# Mutating a nanobody against a Micrococcales head decoration protein

The target is a head decoration protein from Micrococcales.

Target sequence: MPGIVSKTLGSGDFRWLLHTHGIRDAVTTAMLDVSTFTKATHYPDGYFKSGLIVNIADPKAVKPFTGAAGEKLAFLMGDHETDGVEDRAAAFLFHGSIRTGFLPVSANLPAAAPAGFYFTAGV

Starting nanobody, numbered sequentially rather than by an antibody scheme: QLQLVESGGGLVQAGGSMRLSCAASGFIDFYWMGWHRQAPGKQRELVAKILNEIIKYDDSVKGRFTISRDNTKNTVYLQMNSLKVEDTAVYYCAATDVLSRRPETYWGQGTQVTVSS

This is the structural model for those sequences.
């Protein structure tokens, strides 16, 4: 990754994100509703990992992605420390090409990519 | 590191209006952009902040101040109407990164706003 692009992506493992061109138009900011996430599943080491899948249907209260009808899939951009209590702003990818084998949590990920996404096997 | 330069401060009579601008050295898309102010002898306090569609105001300025942003110009504005003497302060532009593992806040140099009665 070029150094300038790396600075705009945040920290953590971005191998799940296949392309970074046009990323400014593919990423939105929203508020994590941290209380709806579970430490053991989503932040066992005290932080949310880059590529965490979320439901961004309500950008004021982003929740874990479950696959339920009406949810909108997005991917967390960069690692984010959490105390498990305070809500936190973050950036989320809402369309793009995803290398699903590099995601930190893939439970409930649909087999067929929703509109706006293309899934590839890892690598 | 994002650099911030404020402009638009000065002297204004009570009841008047003033618009502050904050020009950023790079893309502001992934930052809480905001204005804080510090009156003499007081701590710096949040005035307003904006992230995408999420806007928050201090209660003392609700209905009088409006924060807005233009991402194509990497600029944030604070429109201040119905100004009061107690709005007198140094106003600072602030940017808090939403991409970093631990958020960091960058500050401008400040611009003086003086409201005379």
């Amino acid at each position: 990754m070029p150094g300038i692009v790396s600075k705009t992506l945040g920290s953590g493992d971005f191998r799940w994100l296949l392309h970074t061109h046009g990323i400014r138009d593919a990423v939105t900011t929203a508020m994590l509703d941290v209380s709806t996430f579970t430490k053991a599943t989503h932040y066992p080491d005290g932080y949310f990992k880059s590529g965490l899948i979320v439901n961004i249907a309500d950008p004021k209260a982003v929740k874990p992605f479950t696959g339920a009808a009406g949810e909108k899939l997005a991917f967390l951009m960069g690692d984010h420390e959490t105390d498990g209590v305070e809500d936190r702003a973050a950036a989320f990818l809402f369309h793009g090409s995803i290398r699903t084998g590099f995601l930190p949590v893939s439970a409930n990920l649909p087999a067929a990519a929703p509109a706006g996404f293309y899934f590839t096997a890892g690598v | 590191q994002l650099q911030l330069v404020e402009s638009g401060g000065g002297l204004v009579q009570a009841g008047g209006s003033m618009r502050l601008s904050c020009a950023a050295s790079g893309f502001i898309d992934f930052y809480w952009m905001g204005w804080h102010r510090q009156a003499p002898g007081k701590q710096r306090e949040l005035v307003a902040k904006i992230l995408n569609e999420i806007i928050k105001y201090d209660d003392s300025v609700k209905g009088r101040f409006t924060i807005s942003r233009d991402n194509t110009k990497n600029t944030v504005y604070l429109q201040m109407n119905s100004l009061k003497v107690e709005d007198t302060a140094v106003y600072y532009c602030a940017a808090t990164d939403v991409l970093s593992r631990r958020p960091e806040t960058y500050w401008g140099q400040g611009t003086q706003v003086t409201v005379s009665s």

All structures and binding outcomes here are computed, and none has been checked by experiment.

## 1. Glutamine in place of Arg101

For binding, this CDR3 mutation is predicted to be severely detrimental. The binder's Arg101 lies against target Tyr47, forms salt bridges with Asp79 and Glu81, and hydrogen-bonds through its backbone to both acids and to Arg88. With glutamine, no reliable binding pose emerges. The likely reason is that this acidic patch needs a positive partner, so arginine stays.

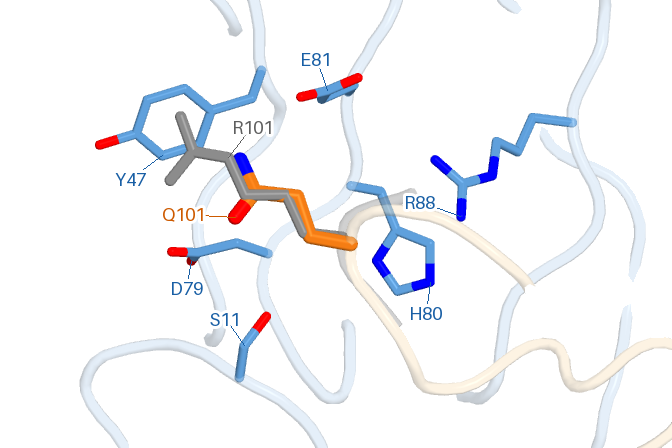
Glutamine (orange) in place of Arg101 (gray), with target Tyr47, Asp79, Glu81 and Arg88 among the residues in blue. The close-ups each come from a single predicted structure, whose polar contacts are dashed; the text counts only contacts that most of the models share.

## 2. Leucine in place of Asn52

Leucine here likely makes the nanobody a far looser binder than the baseline. Asn52, in CDR2, hydrogen-bonds to target Thr28 and the backbone of Thr29. A leucine side chain can make neither bond, which may be why the mutant cannot be placed on the target with confidence. Asparagine is retained.

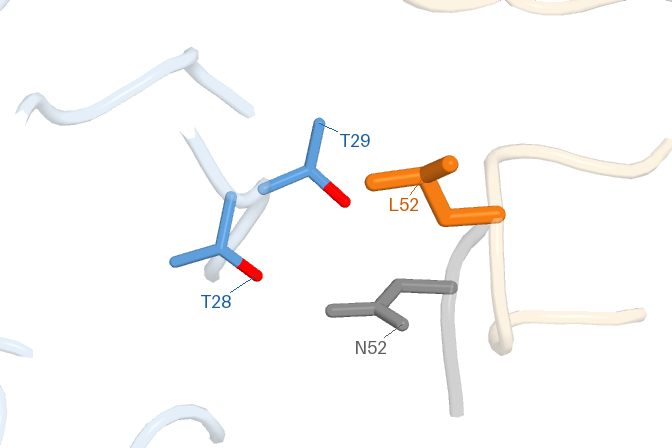
Leucine in place of Asn52, beside target Thr28 and Thr29.

## 3. Alanine in place of Ser100

With alanine, the nanobody is predicted to bind more readily. This CDR3 position hydrogen-bonds to target Arg88 through its backbone, so the bond survives the loss of the hydroxyl. Elsewhere, binder Phe30 gains contact with target Thr29, suggesting a subtle change in seating. Ala100 joins the baseline.

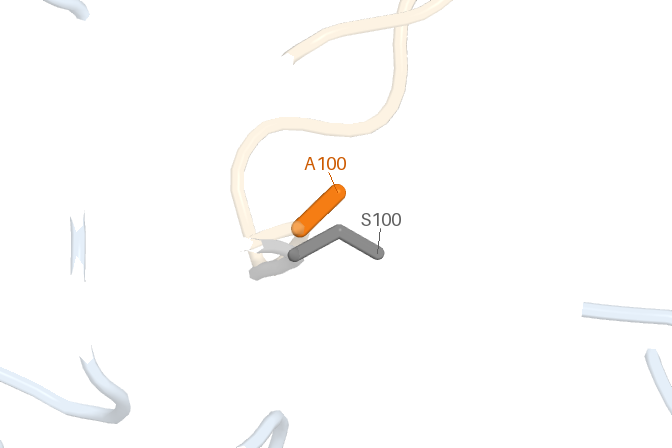
Alanine in place of Ser100, with no target residue near enough to draw.

## 4. Proline in place of Trp32

As far as predicted binding goes, this CDR1 mutation is detrimental. Tryptophan rests on target Met31 and Ala89, whereas proline meets Thr29. The surroundings shift too: binder Asp29 and Asn71 gain contacts with target Arg24, binder Phe30 trades packing on Thr29 for a backbone hydrogen bond, and binder Ile54 loses Met31. Proline's constrained backbone may be disturbing the fit, and it is dropped.

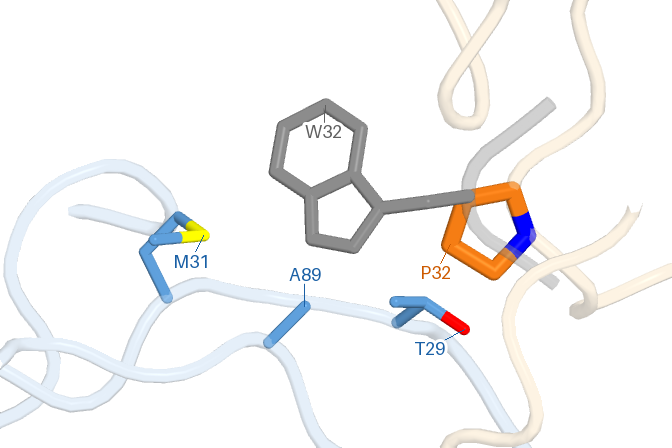
Proline in place of Trp32, with target Thr29, Met31 and Ala89.

## 5. Asparagine in place of Phe30

This mutation likely gives a looser binder than the baseline. The CDR1 phenylalanine covers target Val27 and Thr29, while asparagine only grazes those two and Ala91. A small polar amide seems a poor substitute for a broad ring on this strand surface, so Phe30 remains.

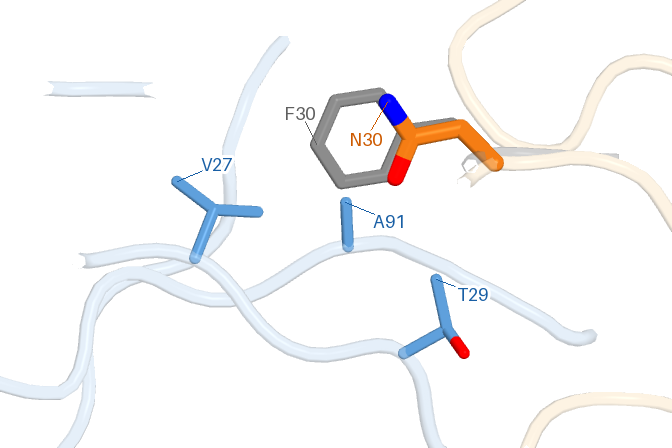
Asparagine in place of Phe30, with target Val27, Thr29 and Ala91.

## 6. Valine in place of Leu51

Carrying valine, the nanobody is expected to bind much as before. This CDR2 residue keeps its contact with target Thr29 and adds Ala89. Either aliphatic side chain appears adequate, and the baseline keeps leucine.

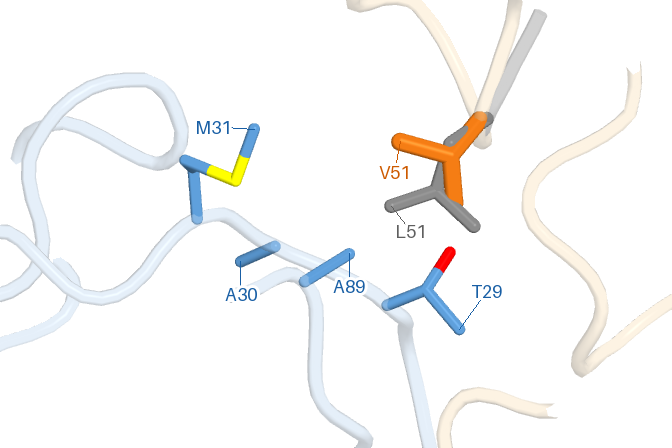
Valine in place of Leu51, with target Thr29, Ala30, Met31 and Ala89.

## 7. Phenylalanine in place of Tyr106

The computed effect on binding is neutral. Neither ring makes lasting contact with the target from this end of CDR3, so the hydroxyl probably contributes little to the interface. The baseline is unchanged.

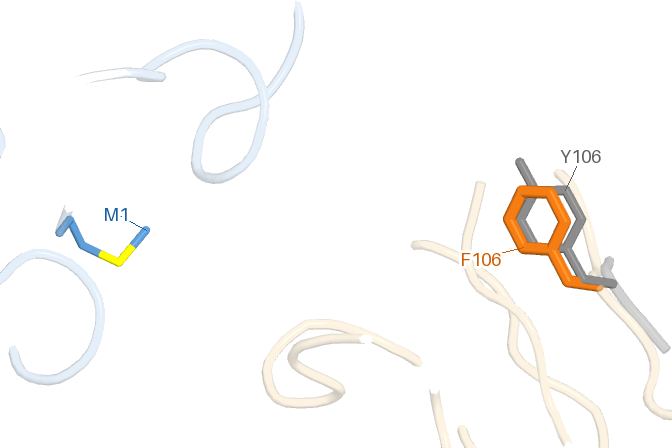
Phenylalanine in place of Tyr106, with target Met1.

## 8. Tyrosine in place of Val98

Tyrosine likely makes this a much looser binder. Val98, in CDR3, sits against target Ala89 and Ala90 while its backbone hydrogen-bonds to His80. The mutant has no dependable pose, plausibly because a large ring cannot fit where the loop approaches the target so closely. Valine stays.

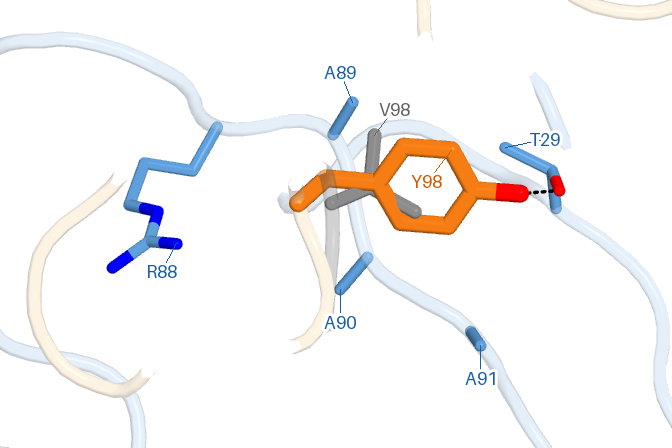
Tyrosine in place of Val98, with target Thr29, Arg88, Ala89, Ala90 and Ala91.

## 9. Isoleucine in place of Phe30

With isoleucine, the nanobody is predicted to bind far less readily. Packing on target Val27 and Thr29 gives way to faint contact with Thr8 and Thr29. Binder Leu99 picks up target Thr8 and Met77, but that does not compensate. Hydrophobicity alone seems insufficient at position 30, and the ring is kept.

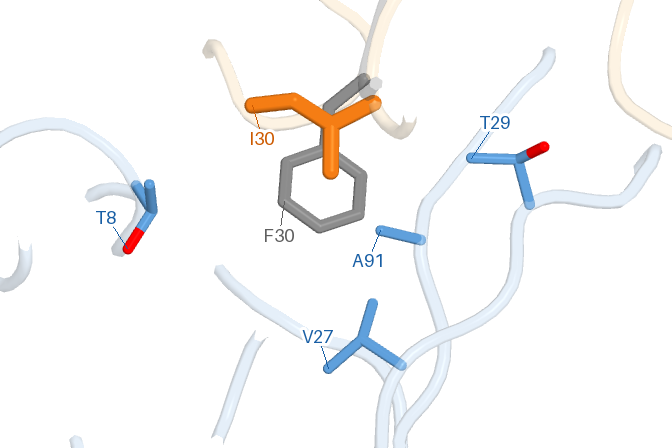
Isoleucine in place of Phe30, with target Thr8, Val27, Thr29 and Ala91.

## 10. Leucine in place of Phe27

For modelled binding, this step is neutral. Leucine leans on target Arg24 just as the CDR1 phenylalanine does, so this contact apparently needs no aromatic ring. The mutation is not carried forward.

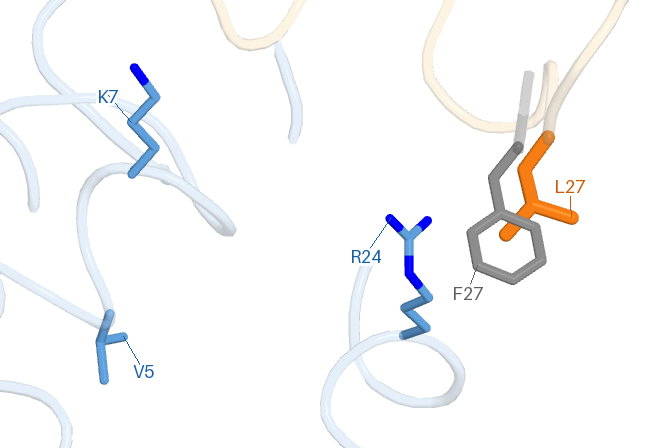
Leucine in place of Phe27, with target Val5, Lys7 and Arg24.

## 11. Tryptophan in place of Asp29

This CDR1 mutation likely loosens binding relative to the baseline. Aspartate forms a salt bridge with target Arg24, while tryptophan merely brushes Val27, Thr28 and Thr29. The added bulk seems unable to repay the lost charge pair, so Asp29 stays.

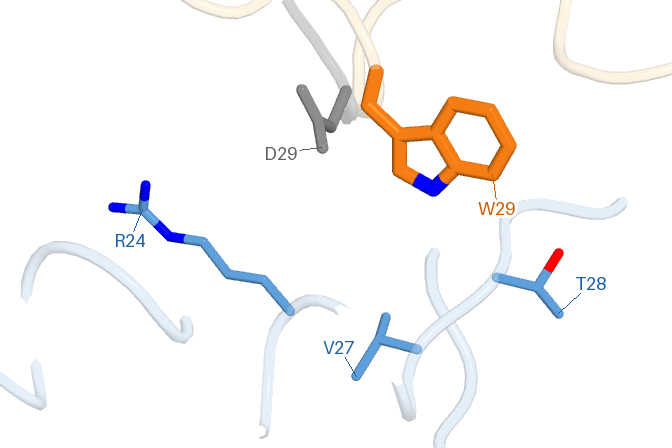
Tryptophan in place of Asp29, with target Arg24, Val27 and Thr28.

## 12. Methionine in place of Phe27

The methionine variant is predicted to bind about as readily as before. It also preserves the contact with target Arg24, reinforcing the impression that position 27 accepts several hydrophobic shapes. The baseline retains phenylalanine.

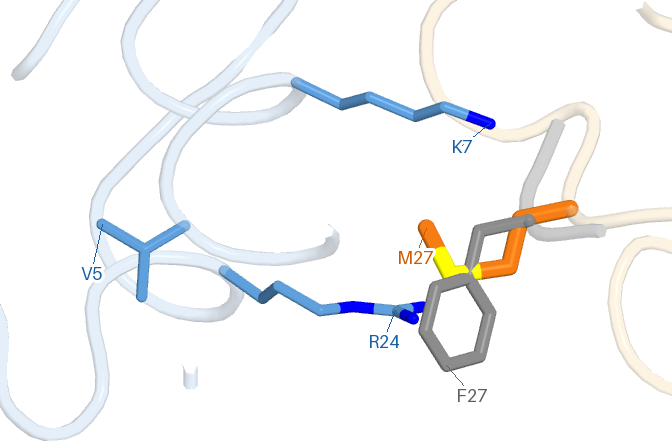
Methionine in place of Phe27, with target Val5, Lys7 and Arg24.

## 13. Lysine in place of Arg101

As far as predicted binding goes, lysine is neutral. It keeps the packing on target Tyr47, Asp79 and Glu81 and the backbone bonds to Glu81 and Arg88, though the salt bridges disappear. Set beside glutamine's result, this suggests that a long, positive side chain matters more than exact salt-bridge geometry. Arginine remains in the baseline.

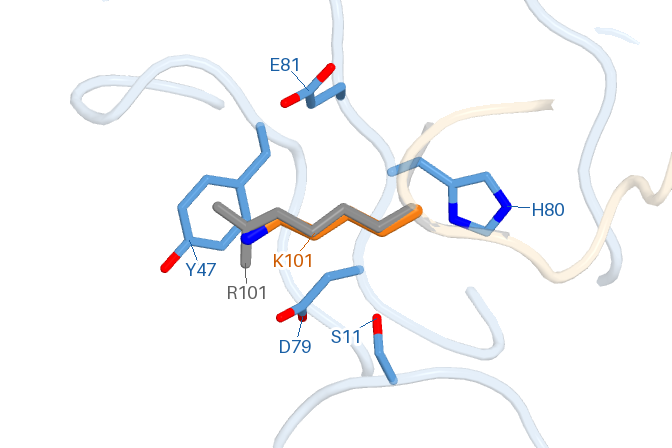
Lysine in place of Arg101, with target Ser11, Tyr47, Asp79, His80 and Glu81.

## 14. Tryptophan in place of Pro103

Tryptophan here likely yields a looser binder. Proline touches target Arg88, and tryptophan touches both Arg88 and Ala89, so the contacts do not explain the decline. Proline may help hold CDR3 in shape, and it is retained.

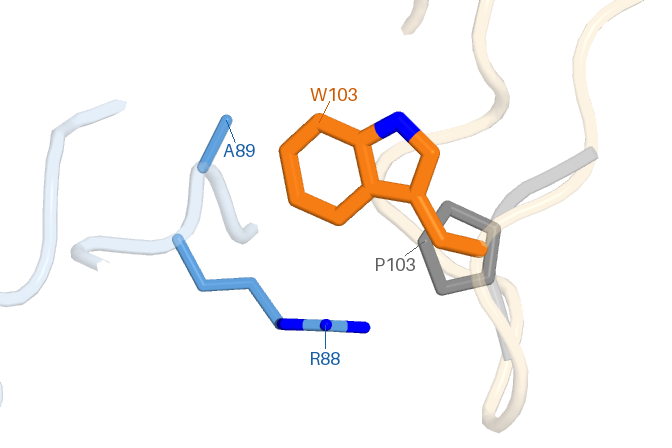
Tryptophan in place of Pro103, with target Arg88 and Ala89.

## 15. Valine in place of Ile54

With valine, the nanobody is expected to bind less readily. The CDR2 isoleucine reaches target Met31 and Lys60, but valine, one carbon smaller, makes only marginal contact with Lys60. Reach appears to matter here, so Ile54 stays.

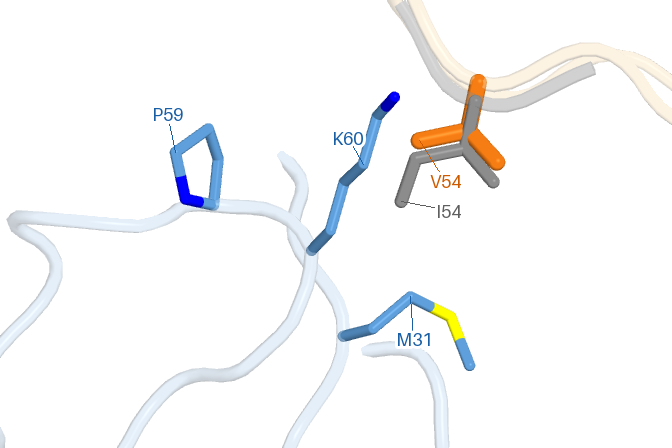
Valine in place of Ile54, with target Met31, Pro59 and Lys60.

## 16. Glutamate in place of Thr96

This CDR3 mutation is predicted to benefit binding. Neither residue contacts the target steadily, but binder Leu51 gains packing on target Ala30 and Met31. The effect is presumably indirect, and the contacts do not reveal how it arises. Glu96 joins Ala100 in the baseline.

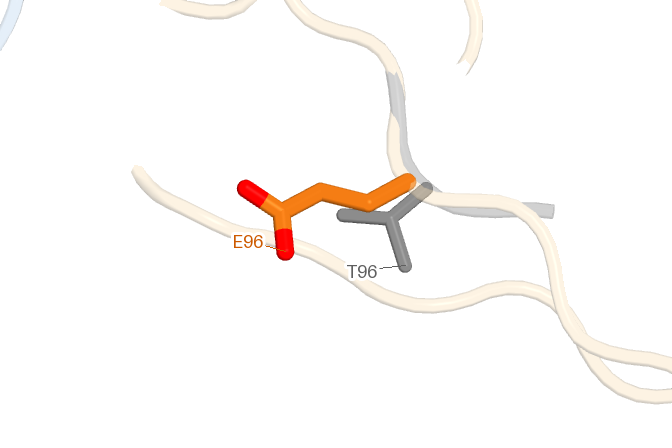
Glutamate in place of Thr96, with no target residue near enough to draw.

## 17. Tyrosine in place of Phe30

Tyrosine likely leaves the binder neither tighter nor looser than the new baseline. It holds on to target Val27 but loses the packing on Thr29. Since asparagine and isoleucine both fare poorly, the aromatic ring looks like the important feature. Phenylalanine is kept.

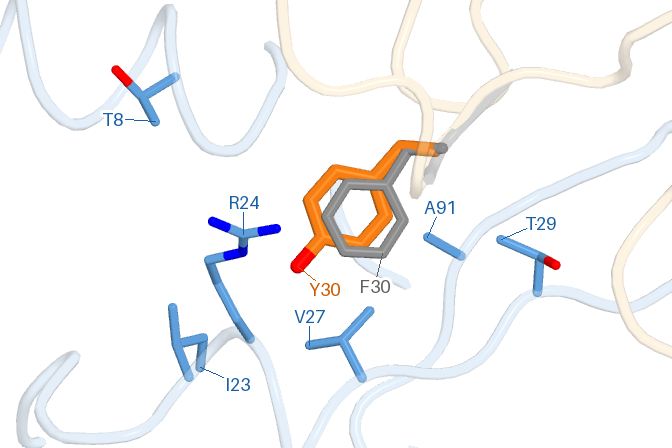
Tyrosine in place of Phe30, with target residues including Val27, Thr29 and Ala91.

## 18. Leucine in place of Trp32

With leucine, the nanobody is predicted to bind more readily. Position 32 keeps target Ala89 and gives up Met31, while binder Ile54 gains target Pro59 and binder Phe27 leaves target Arg24. A smaller hydrophobic residue may let the surfaces settle together better, without the backbone constraint of proline. Leu32 enters the baseline.

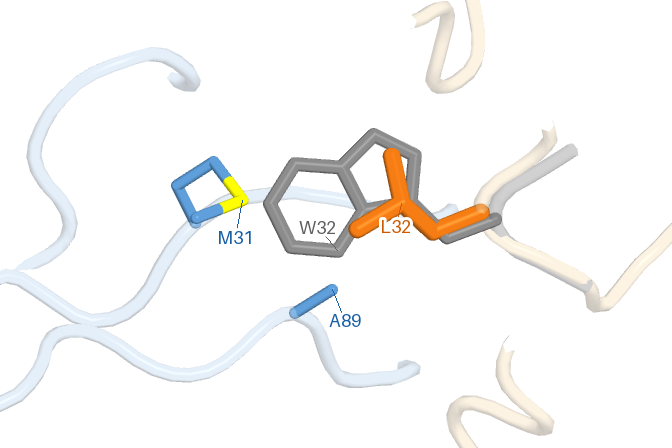
Leucine in place of Trp32, with target Met31 and Ala89.

## 19. Tyrosine in place of Asp97

In terms of computed binding, this CDR3 mutation is neutral. Neither side chain has a persistent target contact. Binder Leu99 gains packing on target Met77 and Ala91 without a clear overall benefit, and aspartate stays.

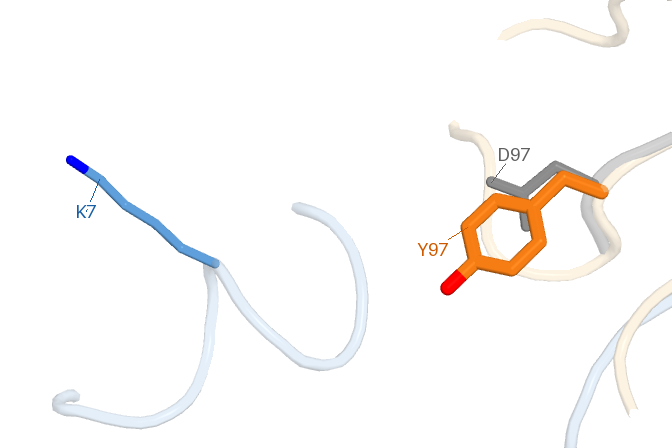
Tyrosine in place of Asp97, with target Lys7.

## What the predictions favor

The best design carries leucine in place of Trp32, glutamate in place of Thr96 and alanine in place of Ser100. Its interface is modelled with confidence, and it is predicted to bind far better than the starting nanobody.

Final sequence: QLQLVESGGGLVQAGGSMRLSCAASGFIDFYLMGWHRQAPGKQRELVAKILNEIIKYDDSVKGRFTISRDNTKNTVYLQMNSLKVEDTAVYYCAAEDVLARRPETYWGQGTQVTVSS

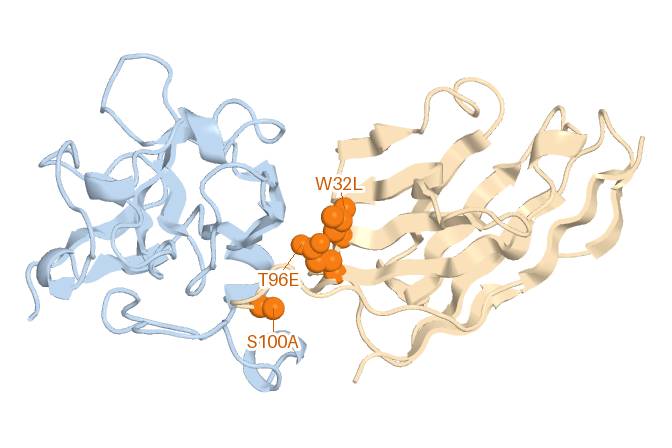
The final complex, with the target in pale blue, the binder in pale orange, and the side chains of binder Leu32, Glu96 and Ala100 as orange spheres.

In CDR3, the predictions favor a long, positive side chain at 101, either arginine or lysine, facing target Tyr47, Asp79 and Glu81. Binder Arg102 adds a salt bridge to Glu81, though it is never varied. Compact valine at 98 suits target Ala89 through Ala91, while alanine at 100 and proline at 103 meet target Arg88. Glutamate is preferred to threonine at 96 despite having no steady target contact.

In CDR1, they favor aspartate at 29 opposite target Arg24, an aromatic ring at 30 over target Val27, and leucine at 32 against target Ala89. In CDR2, they favor asparagine at 52 for hydrogen bonds to target Thr28 and Thr29, an aliphatic residue at 51, and isoleucine's reach at 54 toward target Pro59 and Lys60. Binder positions 27, 97 and 106 tolerate the mutations tried.

The changes to avoid most, by their predicted cost, are neutral glutamine at 101, nonpolar leucine at 52, bulky tyrosine at 98 and isoleucine at 30. Asparagine at 30, proline at 32, valine at 54 and tryptophan at 29 or 103 are also expected to weaken binding.